# Editing a nanobody against a Gracilibacillus thioredoxin

The target was a thiol reductase thioredoxin from Gracilibacillus. Its binding site joined a stretch of strand and loop to one face of a helix.

Target sequence: MNEFGSIYYQEDLDHLIQNHTLSLLFVSQKNCSVCQSLLPLIKQVMQKYPMVKLGYIRADQFPSIAGIYSIFTAPAVLFFVEGKEYFRDVRFVPIQAFSEKVNKIYSHFY

Starting nanobody: DVQLQESGGGLVQAGGSLRLSCAASGSIDRFFLMGWWRQAPGKEREFVARIFIDGTKKLADSVKGRFTISIDSAENTLALQMNRLKPEDTAVYYCFAFDDDPYWGQGTQVTVSS

Predicted starting complex, target first:
Amino acid sequence: MNEFGSIYYQEDLDHLIQNHTLSLLFVSQKNCSVCQSLLPLIKQVMQKYPMVKLGYIRADQFPSIAGIYSIFTAPAVLFFVEGKEYFRDVRFVPIQAFSEKVNKIYSHFY
Amino acid sequence: DVQLQESGGGLVQAGGSLRLSCAASGSIDRFFLMGWWRQAPGKEREFVARIFIDGTKKLADSVKGRFTISIDSAENTLALQMNRLKPEDTAVYYCFAFDDDPYWGQGTQVTVSS
Repeated sequence: MNEFGSIYYQEDLDHLIQNHTLSLLFVSQKNCSVCQSLLPLIKQVMQKYPMVKLGYIRADQFPSIAGIYSIFTAPAVLFFVEGKEYFRDVRFVPIQAFSEKVNKIYSHFY
Repeated sequence: DVQLQESGGGLVQAGGSLRLSCAASGSIDRFFLMGWWRQAPGKEREFVARIFIDGTKKLADSVKGRFTISIDSAENTLALQMNRLKPEDTAVYYCFAFDDDPYWGQGTQVTVSS
């Protein structure tokens, strides 16, 4: 089962993004009910894409994340290809459109 | 929307060189990544090389040190320089580009004789 790993430190974030072909970062915030509702939906979509490495960040527990990736609202979902940010969805994440974007790039690699 | 057309394929002796080009109908500088894949008869398509919008490149292990990928923005083309060719490099070579959608060229045949 492909699962999200919690990330608190820059070196672990760099490992996720730079050392994997495809990776996805879910960024949440303290007391974010939209984040809580969205995360299981993202998990369900990502079950179809087991080669994507998954990372989870609470921005209140990793405050520098905002400056590093220009993340100013939660939830944010960022998708990386070989260390390069391909796309992000912020605040409102349309699940069908998200799933289609992931499927297109995943199918190119796998 | 975007059309990709490969050229530069042909017959070459082992140890020789070829340069493949891929012309794009739209601006080539817009793609998140571009690359080359190849398919030999009876085999699955395999990755050869890719270049990202920031200029970072990746080549398959089987072609490292022999092949070079580059973009010529002035000519609006993607290129694959193939040196020290081997018979195992014989395949149809496809240009690929990706922004929000994938685009494939028609392919160009490369044949390396021993």

All structures and all effects on binding were computed rather than measured. Residues are numbered sequentially along each chain, not by an antibody scheme.

The target's strands presented Val81, Lys84, Glu85 and Tyr86, with Glu82 in the connecting loop, while its helix presented Lys104, Ile105, His108 and Phe109. Each mutant was built on the running best, initially the starting nanobody.

## F32M/L33I/D100N/D101E

The F32M/L33I/D100N/D101E mutant was predicted to engage the target less strongly than the starting nanobody. In CDR1, Phe32 had covered target Val81, Lys84, Glu85 and Tyr86, while Asp101 in CDR3 had formed a salt bridge with target Lys104. The binder's Leu33 and Asp100 had only grazed the surface. The mutant could not be placed reliably, and no single edit could be blamed.

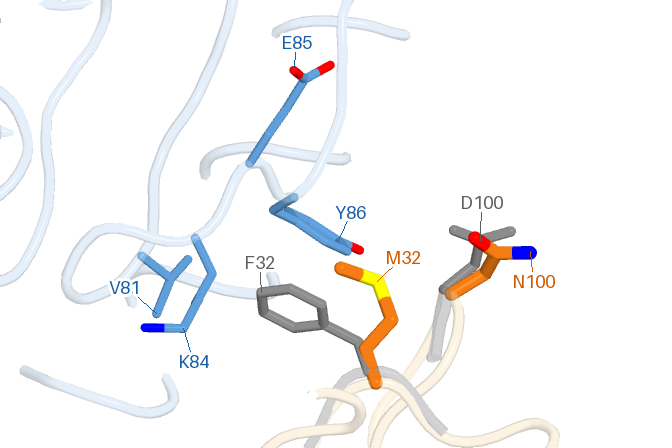
F32M and D100N, overlaid on the earlier pose, with old side chains gray, new ones orange and target Val81, Lys84, Glu85 and Tyr86 blue. Each close-up shows one of several predicted models, with close polar atoms joined by dashes; the description keeps to bonds found in a majority of the models.

## T56D/F98I

Under T56D/F98I, predicted affinity hardly moved. Asp56 in CDR2 added a salt bridge to target Lys84. In CDR3, Phe98 had lain against target Tyr86, Lys104 and Ile105, whereas isoleucine reached only Ile105. The binder's Pro102 picked up target Lys104, and its Phe52 lost target Val81. Neither edit was kept.

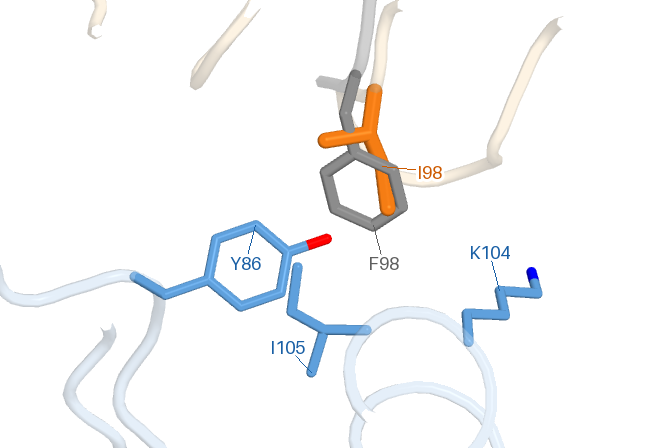
F98I beside target Tyr86, Lys104 and Ile105.

## L33M

With L33M, the target was expected to be held far more tightly. Leu33 in CDR1 had merely brushed target Ile105, but methionine settled against His108 and Phe109 on the same helix. Its longer, flexible chain and polarizable sulfur probably suited those aromatic rings better than branched leucine did. This mutant became the running best.

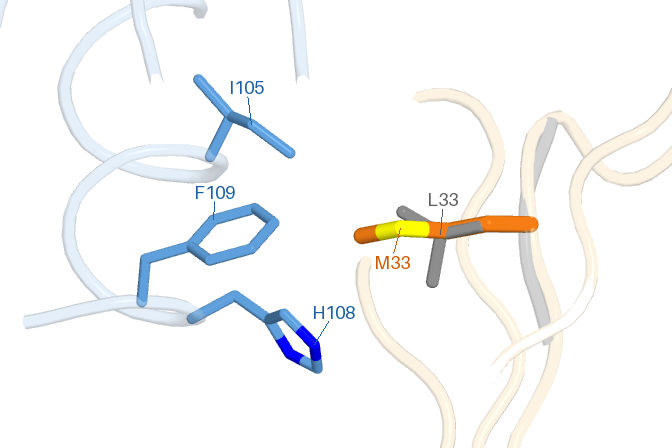
L33M with target Ile105, His108 and Phe109.

## F32L/T56S/F96R/F98E

Next came F32L/T56S/F96R/F98E, and modelled binding dropped sharply. Three binder rings went at once: Phe32 from the target's strands, Phe96 from its His108, and Phe98 from between its strand and helix. Thr56, which had touched target Lys84, also shrank. No dependable pose emerged, though putting charges where rings had packed was a plausible cause.

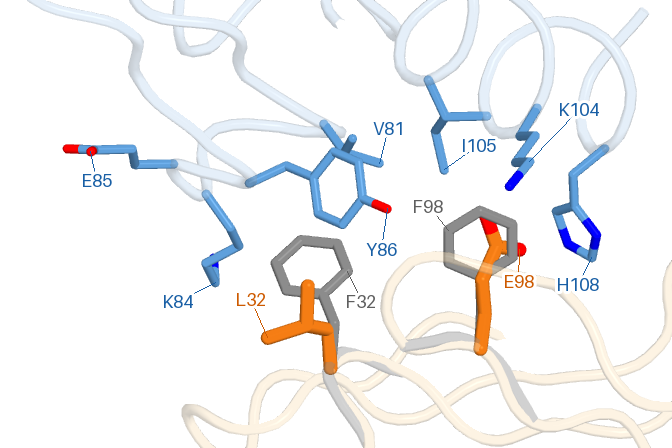
F98E and F32L, overlaid on the earlier pose, near target Val81, Tyr86, Lys104 and Ile105.

## D54E/D101Q

The D54E/D101Q mutant was computed to bind much less strongly than the running best. Glu54 in CDR2 preserved the aspartate's packing and salt bridge with target Lys84. Neutral Gln101, however, lost the bridge to target Lys104 and scarcely reached it. That loss seemed the likelier cause, although neither edit was tested alone.

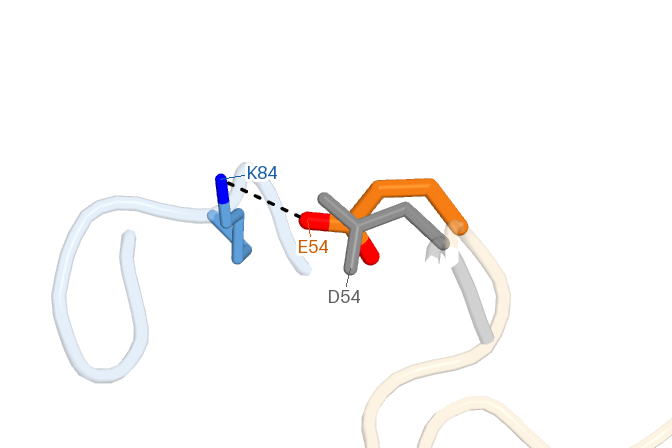
D54E beside target Lys84.

## T56D

Under T56D alone, predicted affinity stayed about level. The binder's Asp56 kept threonine's contact with target Lys84 and added a salt bridge. That lysine was already paired with the binder's Asp54, so a second carboxylate may only have repaid the cost of shedding its water. The edit was not retained here.

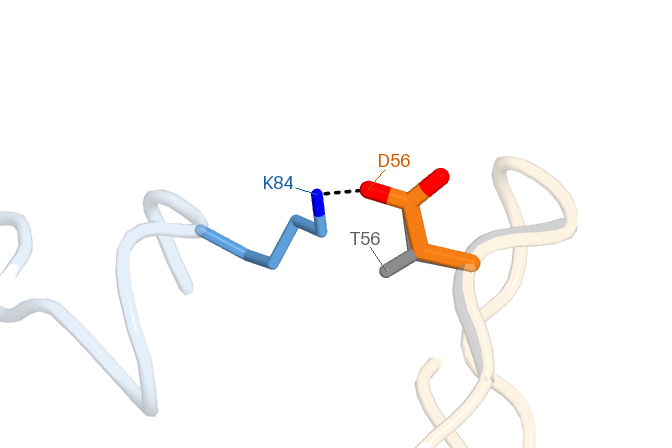
T56D beside target Lys84.

## F52N/F96R

With F52N/F96R, the expected hold on the target was far weaker. Phe52 in CDR2 had rested on target Val81, Glu82 and Lys84, and Phe96 in CDR3 on target His108. The mutant's placement was too uncertain to read new contacts. Both mutants containing F96R fared badly, but both also removed other rings.

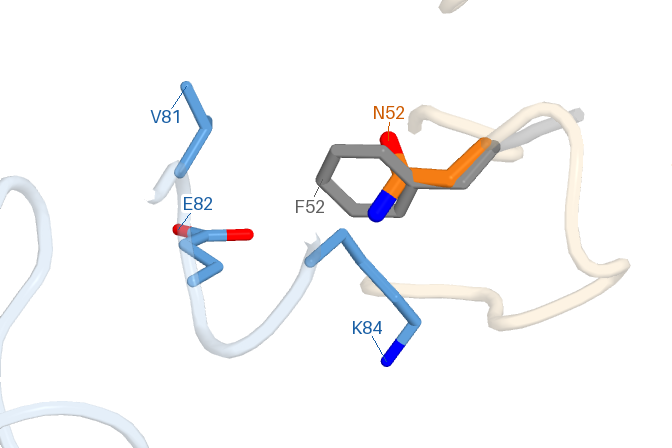
F52N, overlaid on the earlier pose, with target Val81, Glu82 and Lys84.

## D29S/M33L/K58R/F98I

When D29S/M33L/K58R/F98I was tried, modelled binding fell steeply. Returning binder position 33 to leucine removed its packing against target His108 and Phe109, probably much of the cost given the earlier single edit. Ile98 exchanged target Lys104 for His108, Arg58 in CDR2 kept lysine's salt bridge to target Glu82, and Phe32 gained target Glu85. Binder position 29 made no lasting contact either way.

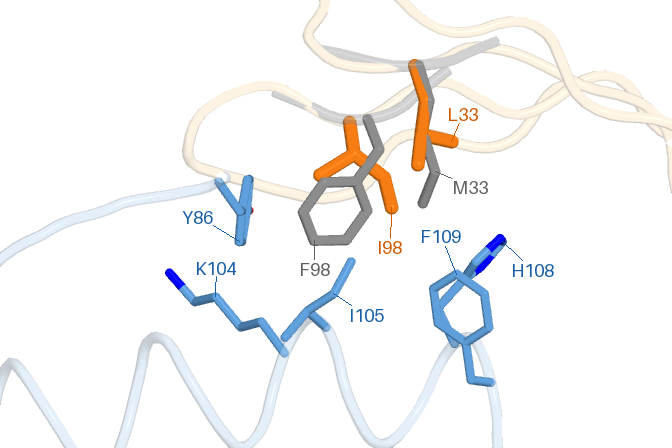
F98I and M33L with target Tyr86, Lys104, Ile105, His108 and Phe109.

## F52Y/D99N

The F52Y/D99N mutant was predicted to engage the target more strongly than the running best. Tyr52 retained the ring's packing and added a hydrogen bond to target Glu82, whose carboxylate is a natural partner for a hydroxyl. Asn99 in CDR3 kept the backbone hydrogen bond to target Tyr86. The new bond was the visible difference, but removing a charge might also have helped. Both edits were carried forward.

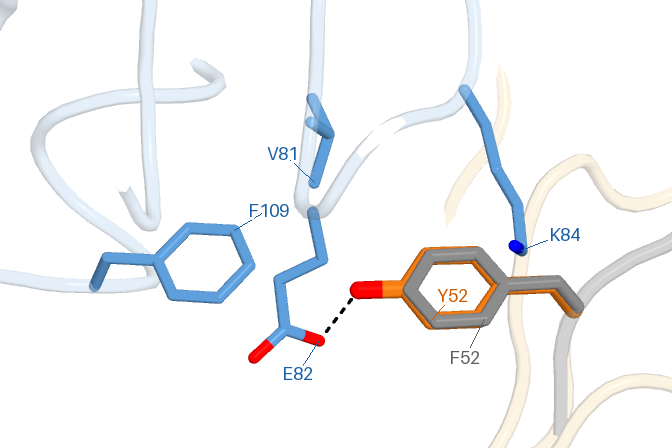
F52Y among target Val81, Glu82, Lys84 and Phe109.

## Y52F/F98I

Under Y52F/F98I, computed affinity moved far downward. Phe52 could no longer hydrogen bond to target Glu82, and Ile98 again traded target Lys104 for His108. The result fitted a useful role for the hydroxyl without separating it from the CDR3 edit.

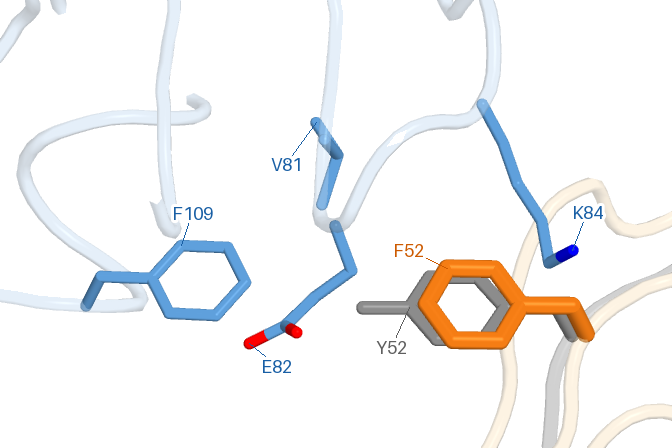
Y52F among target Val81, Glu82, Lys84 and Phe109.

## T56D/K58R/F98I/P102V

With T56D/K58R/F98I/P102V, the target was expected to be held more tightly. Ile98 lay against target Tyr86, Ile105 and His108, while Val102 packed against target Lys104, where proline had made no stable contact. Valine may thus have covered what the departing ring left bare.

Asp56 replaced a hydrogen bond to target Lys84 with a salt bridge. Arg58 added packing to its bridge with target Glu82, though it approached the like charge of Lys84, and Met33 lost target His108. The gain belonged to the combination, and all four edits entered the running best.

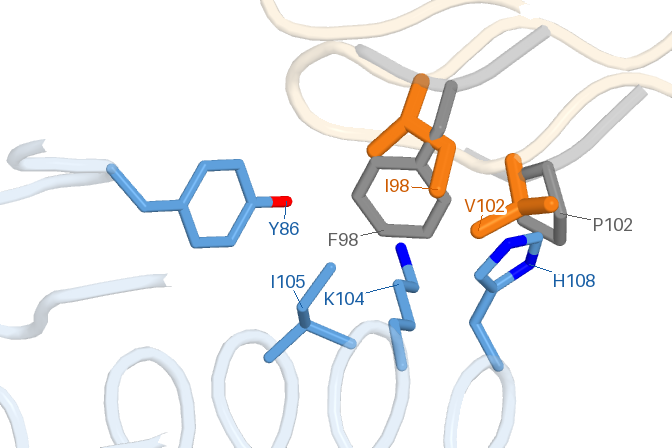
F98I and P102V with target Tyr86, Lys104, Ile105 and His108.

## F32Y/D100F

On trying F32Y/D100F, modelled binding dropped. Tyr32 hydrogen bonded to the backbone of target Lys84, and Phe100 in CDR3 packed against target Tyr86 and Phe87. Phe100 also made a backbone hydrogen bond to Tyr86, while the binder's Asn99 lost its own. The loop may have shifted unfavorably, but the contacts did not clearly explain the decline.

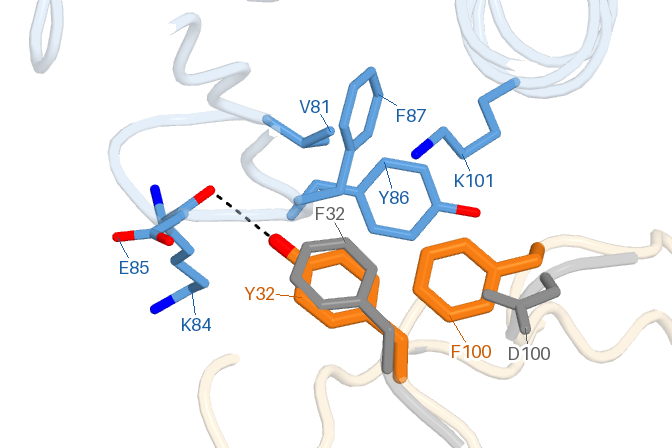
F32Y and D100F near target Val81, Lys84, Glu85, Tyr86 and Phe87.

## Y52S

The Y52S mutant was predicted to bind far less strongly than the running best. Serine touched only target Lys84, giving up Val81 and both the packing and hydrogen bond with Glu82. The binder's Met33 and Arg50 also lost target Phe109, suggesting that the ring supported its neighbors' contacts too.

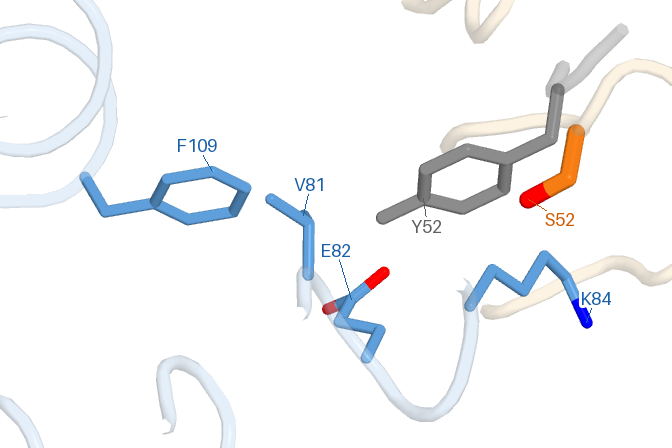
Y52S with target Val81, Glu82, Lys84 and Phe109.

## D54P/I98V/N99D/D100N

Under D54P/I98V/N99D/D100N, computed affinity fell a long way. Pro54 abandoned target Lys84, salt bridge included, and the shorter Val98 kept target Tyr86 but lost Ile105 and His108. Either loss could have mattered. The binder's Asp99 preserved the backbone hydrogen bond, and its position 100 remained peripheral.

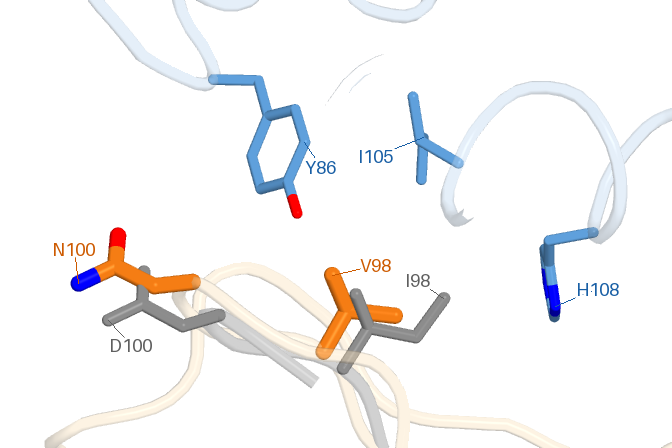
I98V and D100N with target Tyr86, Ile105 and His108.

## R50W

With R50W, the predicted grip on the target was much weaker. Arg50 in CDR2 had both paired with target Glu82 and leaned on Phe109. Tryptophan kept only the latter contact, which suggested that aromatic bulk could not replace the charge pair.

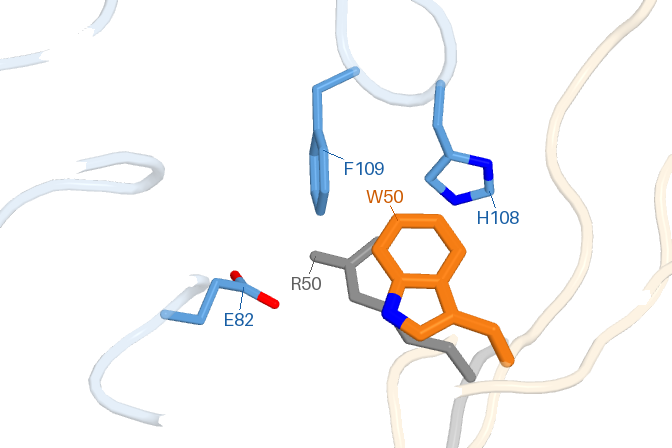
R50W beside target Glu82, His108 and Phe109.

## I28V/Y52F/N99D/V102I

When I28V/Y52F/N99D/V102I was tried, modelled binding declined. Phe52 lost both packing and hydrogen bonding with target Glu82. Ile102 additionally reached target His108, and Arg58 gained a hydrogen bond to the target's Glu82 backbone, apparently without compensating. Binder position 28 stayed off the interface, and position 99 kept its backbone bond. The missing hydroxyl was again a reasonable suspect.

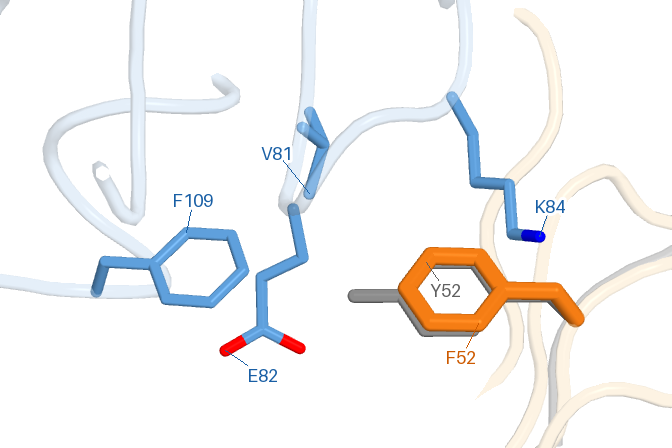
Y52F near target Val81, Glu82, Lys84 and Phe109.

## What the predictions favored

The best design carried L33M/F52Y/T56D/K58R/F98I/D99N/P102V. It was predicted to bind far better than the starting nanobody, with a confidently modelled interface.

Final sequence: DVQLQESGGGLVQAGGSLRLSCAASGSIDRFFMMGWWRQAPGKEREFVARIYIDGDKRLADSVKGRFTISIDSAENTLALQMNRLKPEDTAVYYCFAINDDVYWGQGTQVTVSS

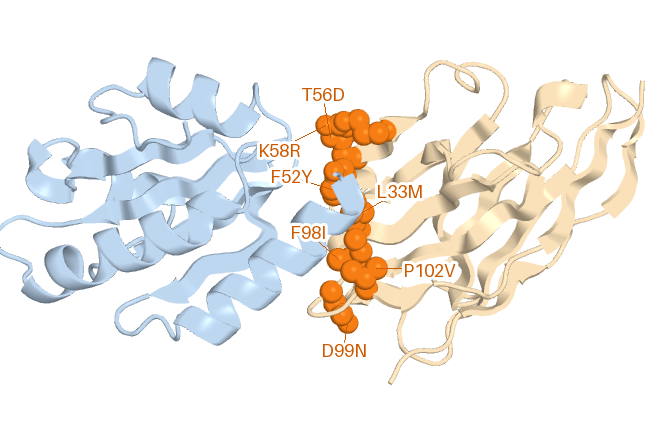
The final complex, with the target pale blue, the binder pale orange and side chains that differ from the start as orange spheres.

Against the target's helix, the predictions favored methionine at binder position 33, reaching target Phe109, the only gain traced to a single edit. The binder's Trp37, Phe96 and Trp104 surrounded target His108. Its Ile98 came with a gain only alongside Val102, Asp56 and Arg58.

Against the strands and loop, they favored the binder's aromatic Phe32 and Tyr52, the latter hydrogen bonding to target Glu82, and a backbone bond from position 99 to target Tyr86. Binder charges complemented the site: Arg50 and Arg58 faced target Glu82, Asp54 faced target Lys84, and Asp101 faced target Lys104.

The predictions argued against swapping interface rings for small or charged side chains and against removing established salt bridges, although much of that evidence came from combined edits. Extra contacts alone were no guarantee: a second bridge to target Lys84 left predicted binding about where it had been.